The target is an NAD(P)-dependent oxidoreductase of the short-chain dehydrogenase/reductase (SDR) family, from Cellvibrionales. The site is an exposed β-strand edge flanked by helices. A 65-residue minibinder pairs its first strand with that edge and rests its first helix and third strand on the helices to either side. Every structure here is computed, and every outcome is inferred from those predictions, with nothing measured.

Target sequence: MMKTIDVNLTGAIATSEAAIELFRQQGYGQLVGLSSFAALRGMKGQSAYCASKAGFSKYLESIAIDTINEAITVTDLAPGFIDTELNRAIEKRPFLVSAEKGTKVMVDLIEKKVEFSFVPPWRWWLMAAMVKRFSRKQLSNL

Starting binder: HHNGERELIIVIPRLAKSKKNAIRLLELMAEDTKKIHPKATGEIGEVPDPDAEIRVFYLILRIPQ

This is the structural model for those sequences.
Amino acid sequence: MMKTIDVNLTGAIATSEAAIELFRQQGYGQLVGLSSFAALRGMKGQSAYCASKAGFSKYLESIAIDTINEAITVTDLAPGFIDTELNRAIEKRPFLVSAEKGTKVMVDLIEKKVEFSFVPPWRWWLMAAMVKRFSRKQLSNL
Amino acid sequence: HHNGERELIIVIPRLAKSKKNAIRLLELMAEDTKKIHPKATGEIGEVPDPDAEIRVFYLILRIPQ
């Protein structure tokens, strides 16, 4: 558990730090991080994964603040329904989207340089409701 | 300063058993980007992990204007 958080999060941060350094030297760039719904609420049996994704998402927000006056864009995309490994924990959800459709949506969001978006964004209200409304008991039954 | 050129770096922290899926997602993202920007070039990489259970994957895209 501790090793998963240290290595997974550290590797993602180190890669992102290298990208930011490059963007500062050349004067432009866009960093895109794929987080997850798991960054927003814990899920049964995935505590290290959820912690790693939450840490990465918060890191992305912090680096976006640090670079706000630079020609650097930081985009956090939180897929809920196209990541098959994540979707195993919520497999019975009705909004599963194929990888092909999910990547088209993600590329469009990247072109728009959004700060943060669920993938897909048109189900944003459902995702927000799940984040805000699910009790720990309800999440334990998923 | 490179007027009109865009560089994207897309970072996915993934578990090791998700490697095939992570690379496929990045390949599809590169393909979809090249449909919009046919002159875009890109490369997919993996951050080395001596423990082998945790992987970080990335895609670098360079989009000339």
């Amino acid at each position: 558990m501790m090793k998963t958080i240290d290595v997974n999060l550290t590797g993602a941060i180190a890669t992102s730090e290298a990208a930011i350094e490059l963007f500062r030297q050349q004067g432009y760039g866009q960093l895109v991080g794929l987080s997850s719904f798991a960054a927003l609420r814990g899920m049964k049996g995935q505590s290290a994964y959820c912690a790693s994704k939450a840490g990465f998402s918060k890191y992305l927000e912090s680096i976006a603040i640090d670079t706000i006056n630079e020609a650097i864009t930081v985009t956090d995309l939180a897929p809920g329904f196209i990541d098959t490994e994540l979707n195993r924990a919520i497999e019975k959800r009705p909004f599963l989207v194929s990888a092909e459709k999910g990547t088209k949506v993600m590329v469009d969001l990247i072109e728009k340089k959004v700060e943060f978006s669920f993938v897909p964004p048109w189900r944003w209200w459902l995702m927000a409701a799940m984040v805000k409304r699910f009790s720990r008991k309800q999440l334990s039954n998923l | 300063h490179h007027n009109g050129e865009r560089e994207l770096i897309i970072v996915i922290p993934r578990l090791a058993k998700s490697k095939k899926n992570a690379i496929r997602l990045l390949e599809l993202m590169a393909e979809d980007t090249k449909k919009i920007h046919p002159k875009a070039t890109g490369e997919i990489g993996e951050v080395p992990d001596p423990d082998a259970e945790i992987r970080v994957f990335y895609l670098i895209l360079r989009i000339p204007q």

Each mutant is made from, and compared with, the best binder so far, called the baseline.

Changing valine 11 to methionine leaves predicted binding unchanged. This first-strand residue keeps its backbone hydrogen bonds to target Val32 and Leu34. Its longer side chain still lies against Thr15 and Phe56 and trades Ala12 for Ser16, so the pocket seems to accept either nonpolar shape.

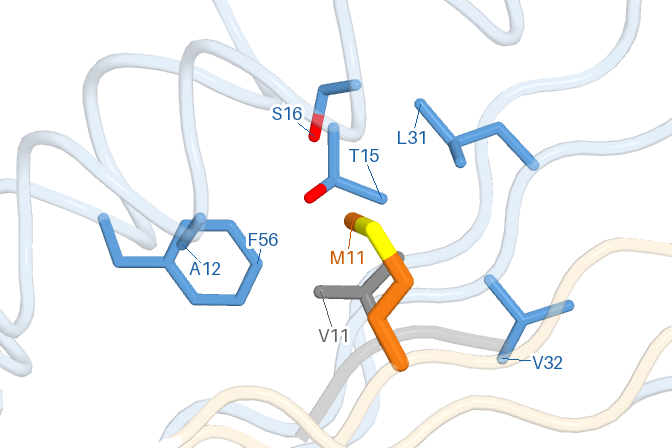
Valine 11 (gray) to methionine (orange), with target residues in blue, including Ala12, Thr15, Ser16 and Phe56. Dashes in these pictures mark polar contacts in a single prediction; the text goes by what most predictions agree on, which may be fewer bonds.

Arginine 55 to proline, in the third strand, is predicted to be harmless. Either residue only grazes target Asn8. The binder shifts, and its Arg6 loses a salt bridge to target Glu111 while its Leu8 gains contact with Leu22 and Phe23, perhaps an even exchange.

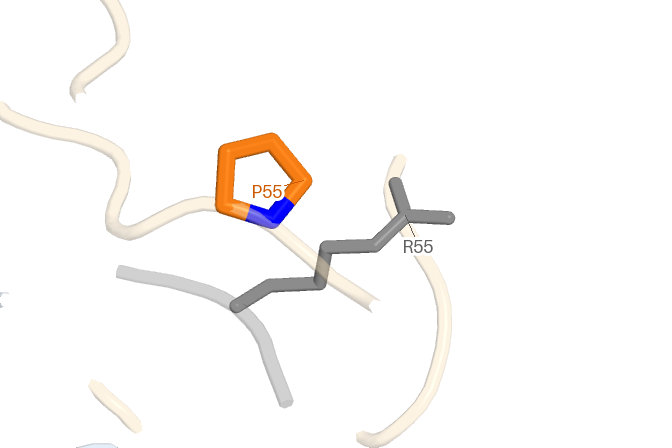
Arginine 55 to proline, with no target residue near enough to show.

A mutant combining glutamate 7 to tyrosine with proline 13 to isoleucine ranks about level with the baseline. At one end of the first strand, Tyr7 replaces a hydrogen bond to target Gln26 with packing against Gln26 and Leu22. Toward the other, Ile13 keeps proline's contacts with target Ala12, Lys53 and Phe56 and adds Ser52. Extra contact does not guarantee a higher rank.

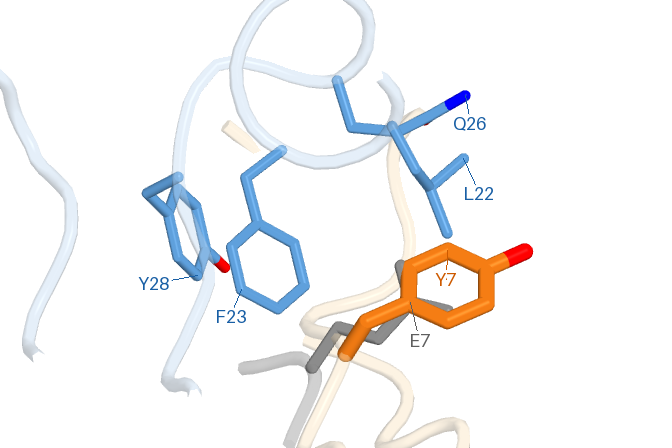
Glutamate 7 to tyrosine, beside target Leu22, Phe23, Gln26 and Tyr28.

With valine 56 to lysine, the modelled interaction gets weaker. Valine sits against Gly11 and Ala12 of a target helix, whereas lysine only brushes Val7 and Gly11. Binder Pro13 also loses its hold on target Lys53. Glycine and alanine make a shallow, uncharged surface that probably suits a compact hydrophobic group better than a long, charged one.

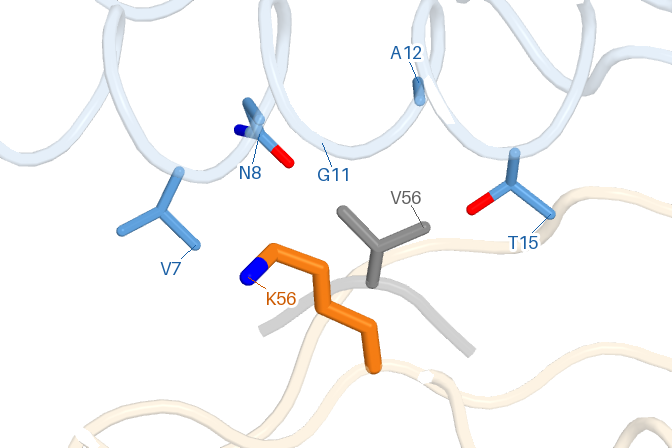
Valine 56 to lysine, facing target Val7, Gly11 and Ala12.

Methionine 29 to leucine, in the binder's first helix, makes little difference to predicted binding. Leucine lets go of target Val107 but stays on Thr103 and Met106, which appears to be enough.

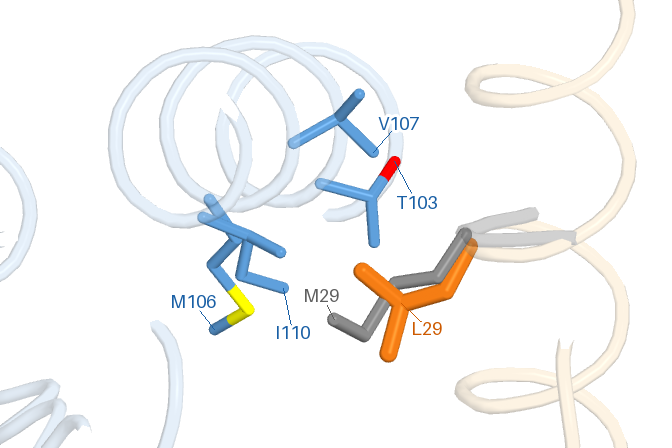
Methionine 29 to leucine, near target Thr103, Met106 and Val107.

Leucine 28 to glycine and isoleucine 36 to valine, made together in that helix, leave the rank about the same. Glycine gives up target Ala99 and Glu100 and hardly reaches Thr103, while position 36 is marginal before and after. The binder moves and its Glu7 forms a salt bridge with target Lys113, which may offset the lost packing.

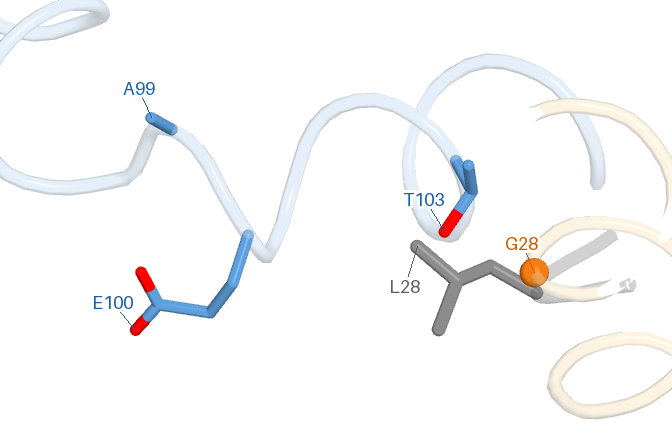
Leucine 28 to glycine, opposite target Ala99, Glu100 and Thr103.

Aspartate 32 to serine is also harmless in the prediction. Aspartate hydrogen-bonds to target Thr103 and the backbone of Lys104, while serine retains only the contact with Val107. The binder again repositions, so new contacts elsewhere could mask the cost of losing those bonds.

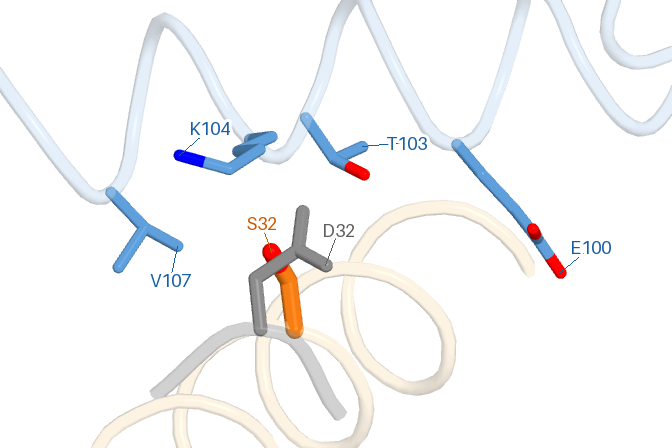
Aspartate 32 to serine, alongside target Thr103, Lys104 and Val107.

Pairing glutamate 7 to arginine with aspartate 32 to glutamate leaves the modelled interaction about as strong. Arg7 touches target Leu22 and Gln26, losing Phe23 and the hydrogen bond to Gln26 but preserving its backbone pairing with Gln30. Glu32 rests on target Thr103, Lys104 and Val107 without aspartate's hydrogen bonds. These side-chain bonds look dispensable.

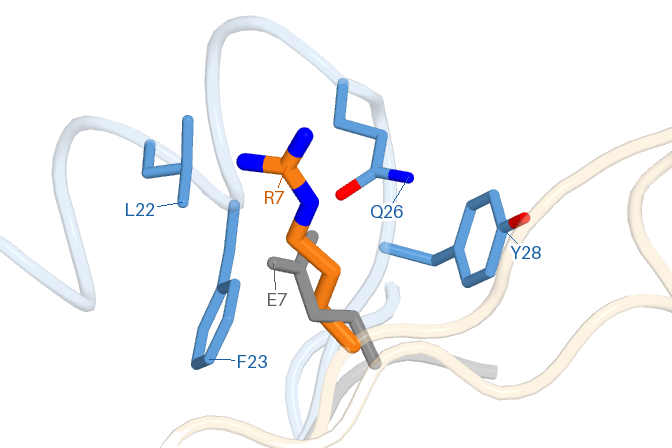
Glutamate 7 to arginine, among target Leu22, Phe23 and Gln26.

After mutation of leucine 28 to valine, predicted binding is unchanged. The shorter side chain keeps target Thr103 and loses Ala99 and Glu100. As the glycine mutant suggests, bulk here seems to matter little.

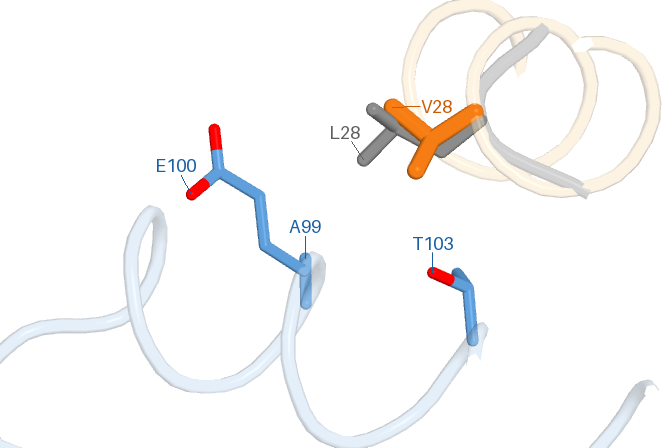
Leucine 28 to valine, next to target Ala99, Glu100 and Thr103.

Serine 18 to asparagine ranks alongside the baseline. This loop position has no consistent partner as serine and reaches target Leu86 as asparagine. A polar amide beside a leucine at the rim probably offers little.

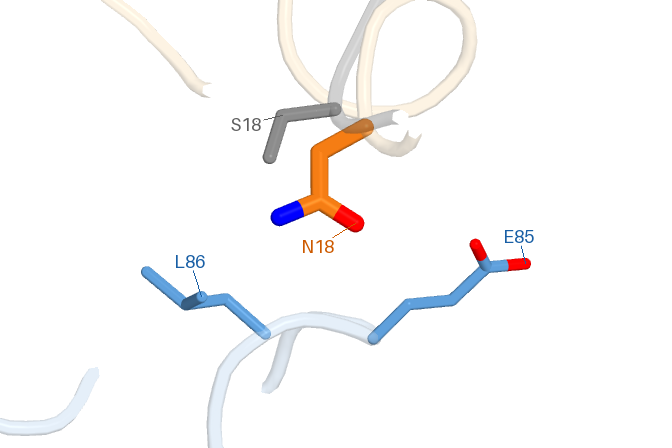
Serine 18 to asparagine, near target Glu85 and Leu86.

Threonine 33 to phenylalanine plus valine 56 to leucine reduces predicted binding. From the helix, Phe33 reaches target Val107, Ile110 and Glu111, where threonine makes scant contact. However, Leu56 keeps only target Gly11, losing Ala12, and binder Arg6 loses its bonds to Gln30 and Glu111. Either mutation could be responsible, although the lysine result makes position 56 a reasonable suspect.

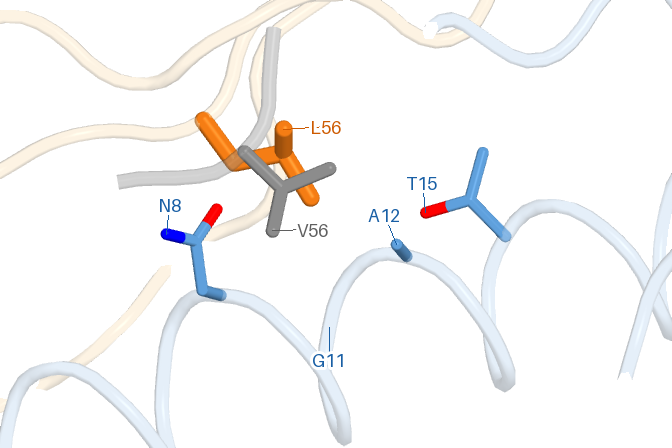
Valine 56 to leucine, over target Asn8, Gly11, Ala12 and Thr15.

Isoleucine 9 to valine together with leucine 15 to proline improves predicted binding, and both first-strand mutations enter the baseline. Val9 keeps target Ala19 and Phe23 and the backbone bonds to Gln30 and Val32, and adds Leu31. Pro15 lies on target Tyr49, as leucine does, and binder His37 gains packing against Glu111. These modest differences do not clearly explain the gain, though proline may help by restricting the backbone where the strand ends.

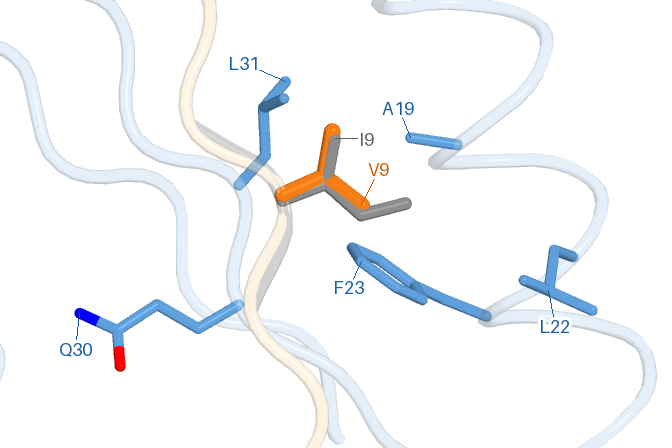
Isoleucine 9 to valine, amid target Ala19, Phe23 and Leu31.

On this baseline, glutamate 7 to arginine with arginine 14 to isoleucine ranks lower. Ile14 removes a positive charge near target Lys53 and meets Leu34, which looks favorable locally. Yet the binder shifts: Arg7 bonds to target Tyr28 through its backbone instead of pairing with Gln30, and Arg6 loses Gln30 and Glu111. The blame cannot be divided between the two mutations.

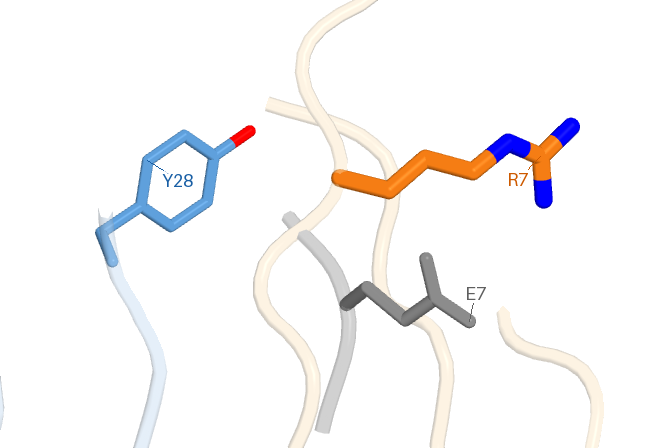
Glutamate 7 to arginine near target Tyr28, with the old binder overlaid on the new pose.

Reverting valine 9 to isoleucine has no clear effect on predicted binding. The contact with target Leu31 goes, while Ala19, Phe23 and the backbone pairing remain. Since this mutant differs from the start only by Pro15, that proline is the likely source of the earlier gain. The baseline keeps Val9.

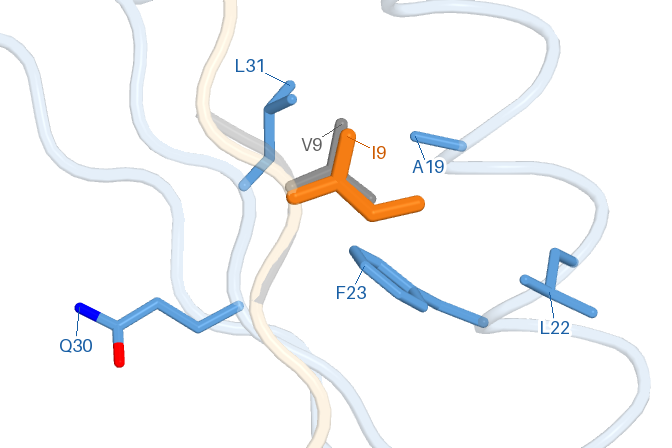
Valine 9 to isoleucine, beside target Ala19, Phe23 and Leu31.

Glutamate 53 to histidine is predicted to be harmful. The loop glutamate only skims target Thr4, and histidine finds no lasting partner, so local contacts do not account for the result. The binder shifts and its Arg6 loses the bond to target Gln30, but similar shifts also occur in harmless mutants.

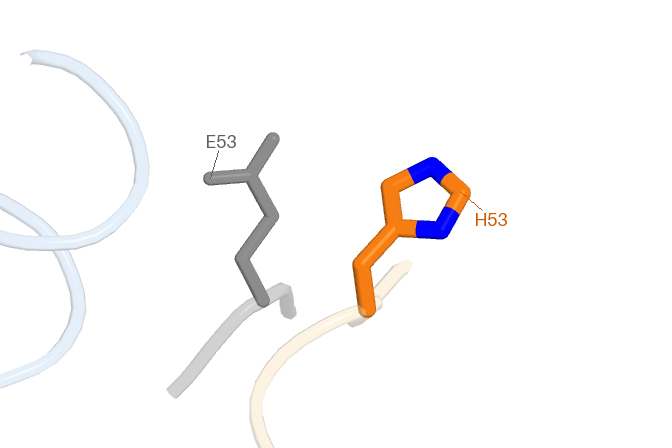
Glutamate 53 to histidine, with the old binder superposed on the new pose and no target residue close enough to draw.

Valine 9 to phenylalanine ranks about equal to the baseline. The ring retains target Ala19, Phe23 and Leu31 and extends to Thr15, while binder Val11 loses Ala12. This hydrophobic patch apparently accommodates several sizes without rewarding the largest.

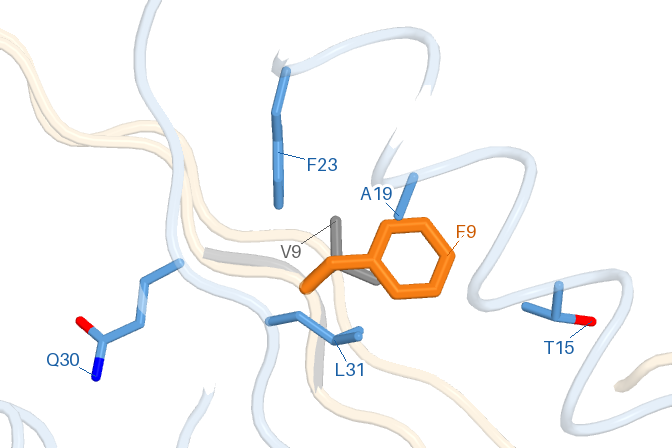
Valine 9 to phenylalanine, against target Thr15, Ala19, Phe23 and Leu31.

With proline 13 to isoleucine, the modelled interaction gets stronger, and this mutant becomes the baseline. The first strand slides two residues along the target's edge, a step that keeps the same side chains facing the same way. Ile13 takes over Val11's backbone bonds to target Val32 and Leu34 and nestles among Ala12, Thr15, Ser16, Leu31 and Phe56. Val11 moves onto target Ala19 and Phe23, while Pro15 inherits Pro13's backbone bond to Lys53 and contact with Phe56. Binder Arg6 loses its salt bridge, but Arg14 now has one with target Asp83.

Proline lacks the backbone NH needed for full strand pairing, and isoleucine supplies it. The same mutation brings no gain alongside Tyr7 in the starting binder, which has Leu15. A plausible reading is that the new alignment needs both a pairing residue at 13 and a proline at 15, although the two mutants also differ at positions 7 and 9.

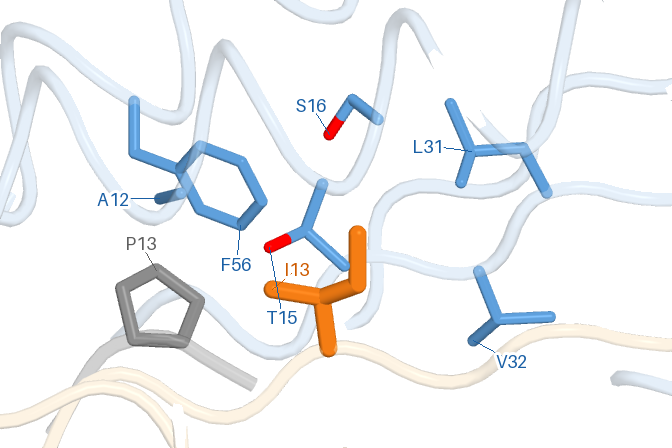
Proline 13 to isoleucine among target Ala12, Thr15, Ser16, Leu31 and Phe56, with the old binder overlaid on the new pose.

This design, carrying Val9, Ile13 and Pro15, is the best overall. It ranks far higher than the start, and its interface is predicted with confidence.

Final binder: HHNGERELVIVIIRPAKSKKNAIRLLELMAEDTKKIHPKATGEIGEVPDPDAEIRVFYLILRIPQ

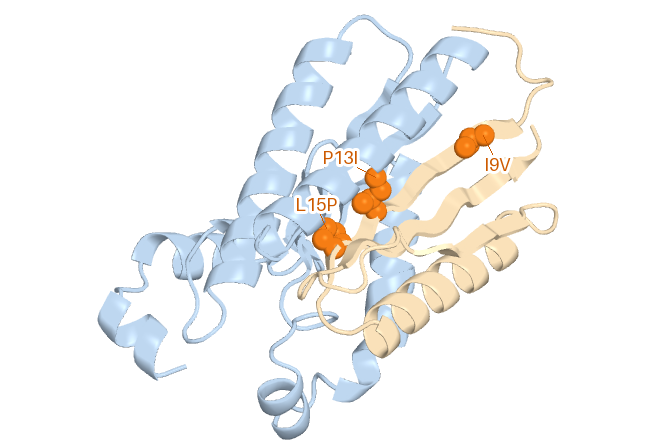
The final complex, with the target pale blue, the binder pale orange and the side chains that differ from the start as orange spheres.

Against this target, the predictions favor a binder strand whose positions 9, 11 and 13 pair through the backbone with target Gln30, Val32 and Leu34. Hydrophobic side chains suit these positions, with Val9 on target Phe23, Val11 on Ala19 and Phe23, and Ile13 in the pocket by Phe56. Proline is favored at 15, beside target Lys53 and just beyond the paired stretch. On one flank, binder Leu25 and Met29 provide nonpolar cover for target Thr103 and Met106. On the other, compact Val56 fits over target Gly11 and Ala12.

Positions 28, 29 and 32 tolerate the substitutions tried, at least in the starting binder. The predictions argue against lysine at 56, histidine at 53, and the pairs Phe33 with Leu56 and Arg7 with Ile14. Added bulk or a new rim contact alone earns little, and what seems to count most is how the whole strand lines up with the target's edge.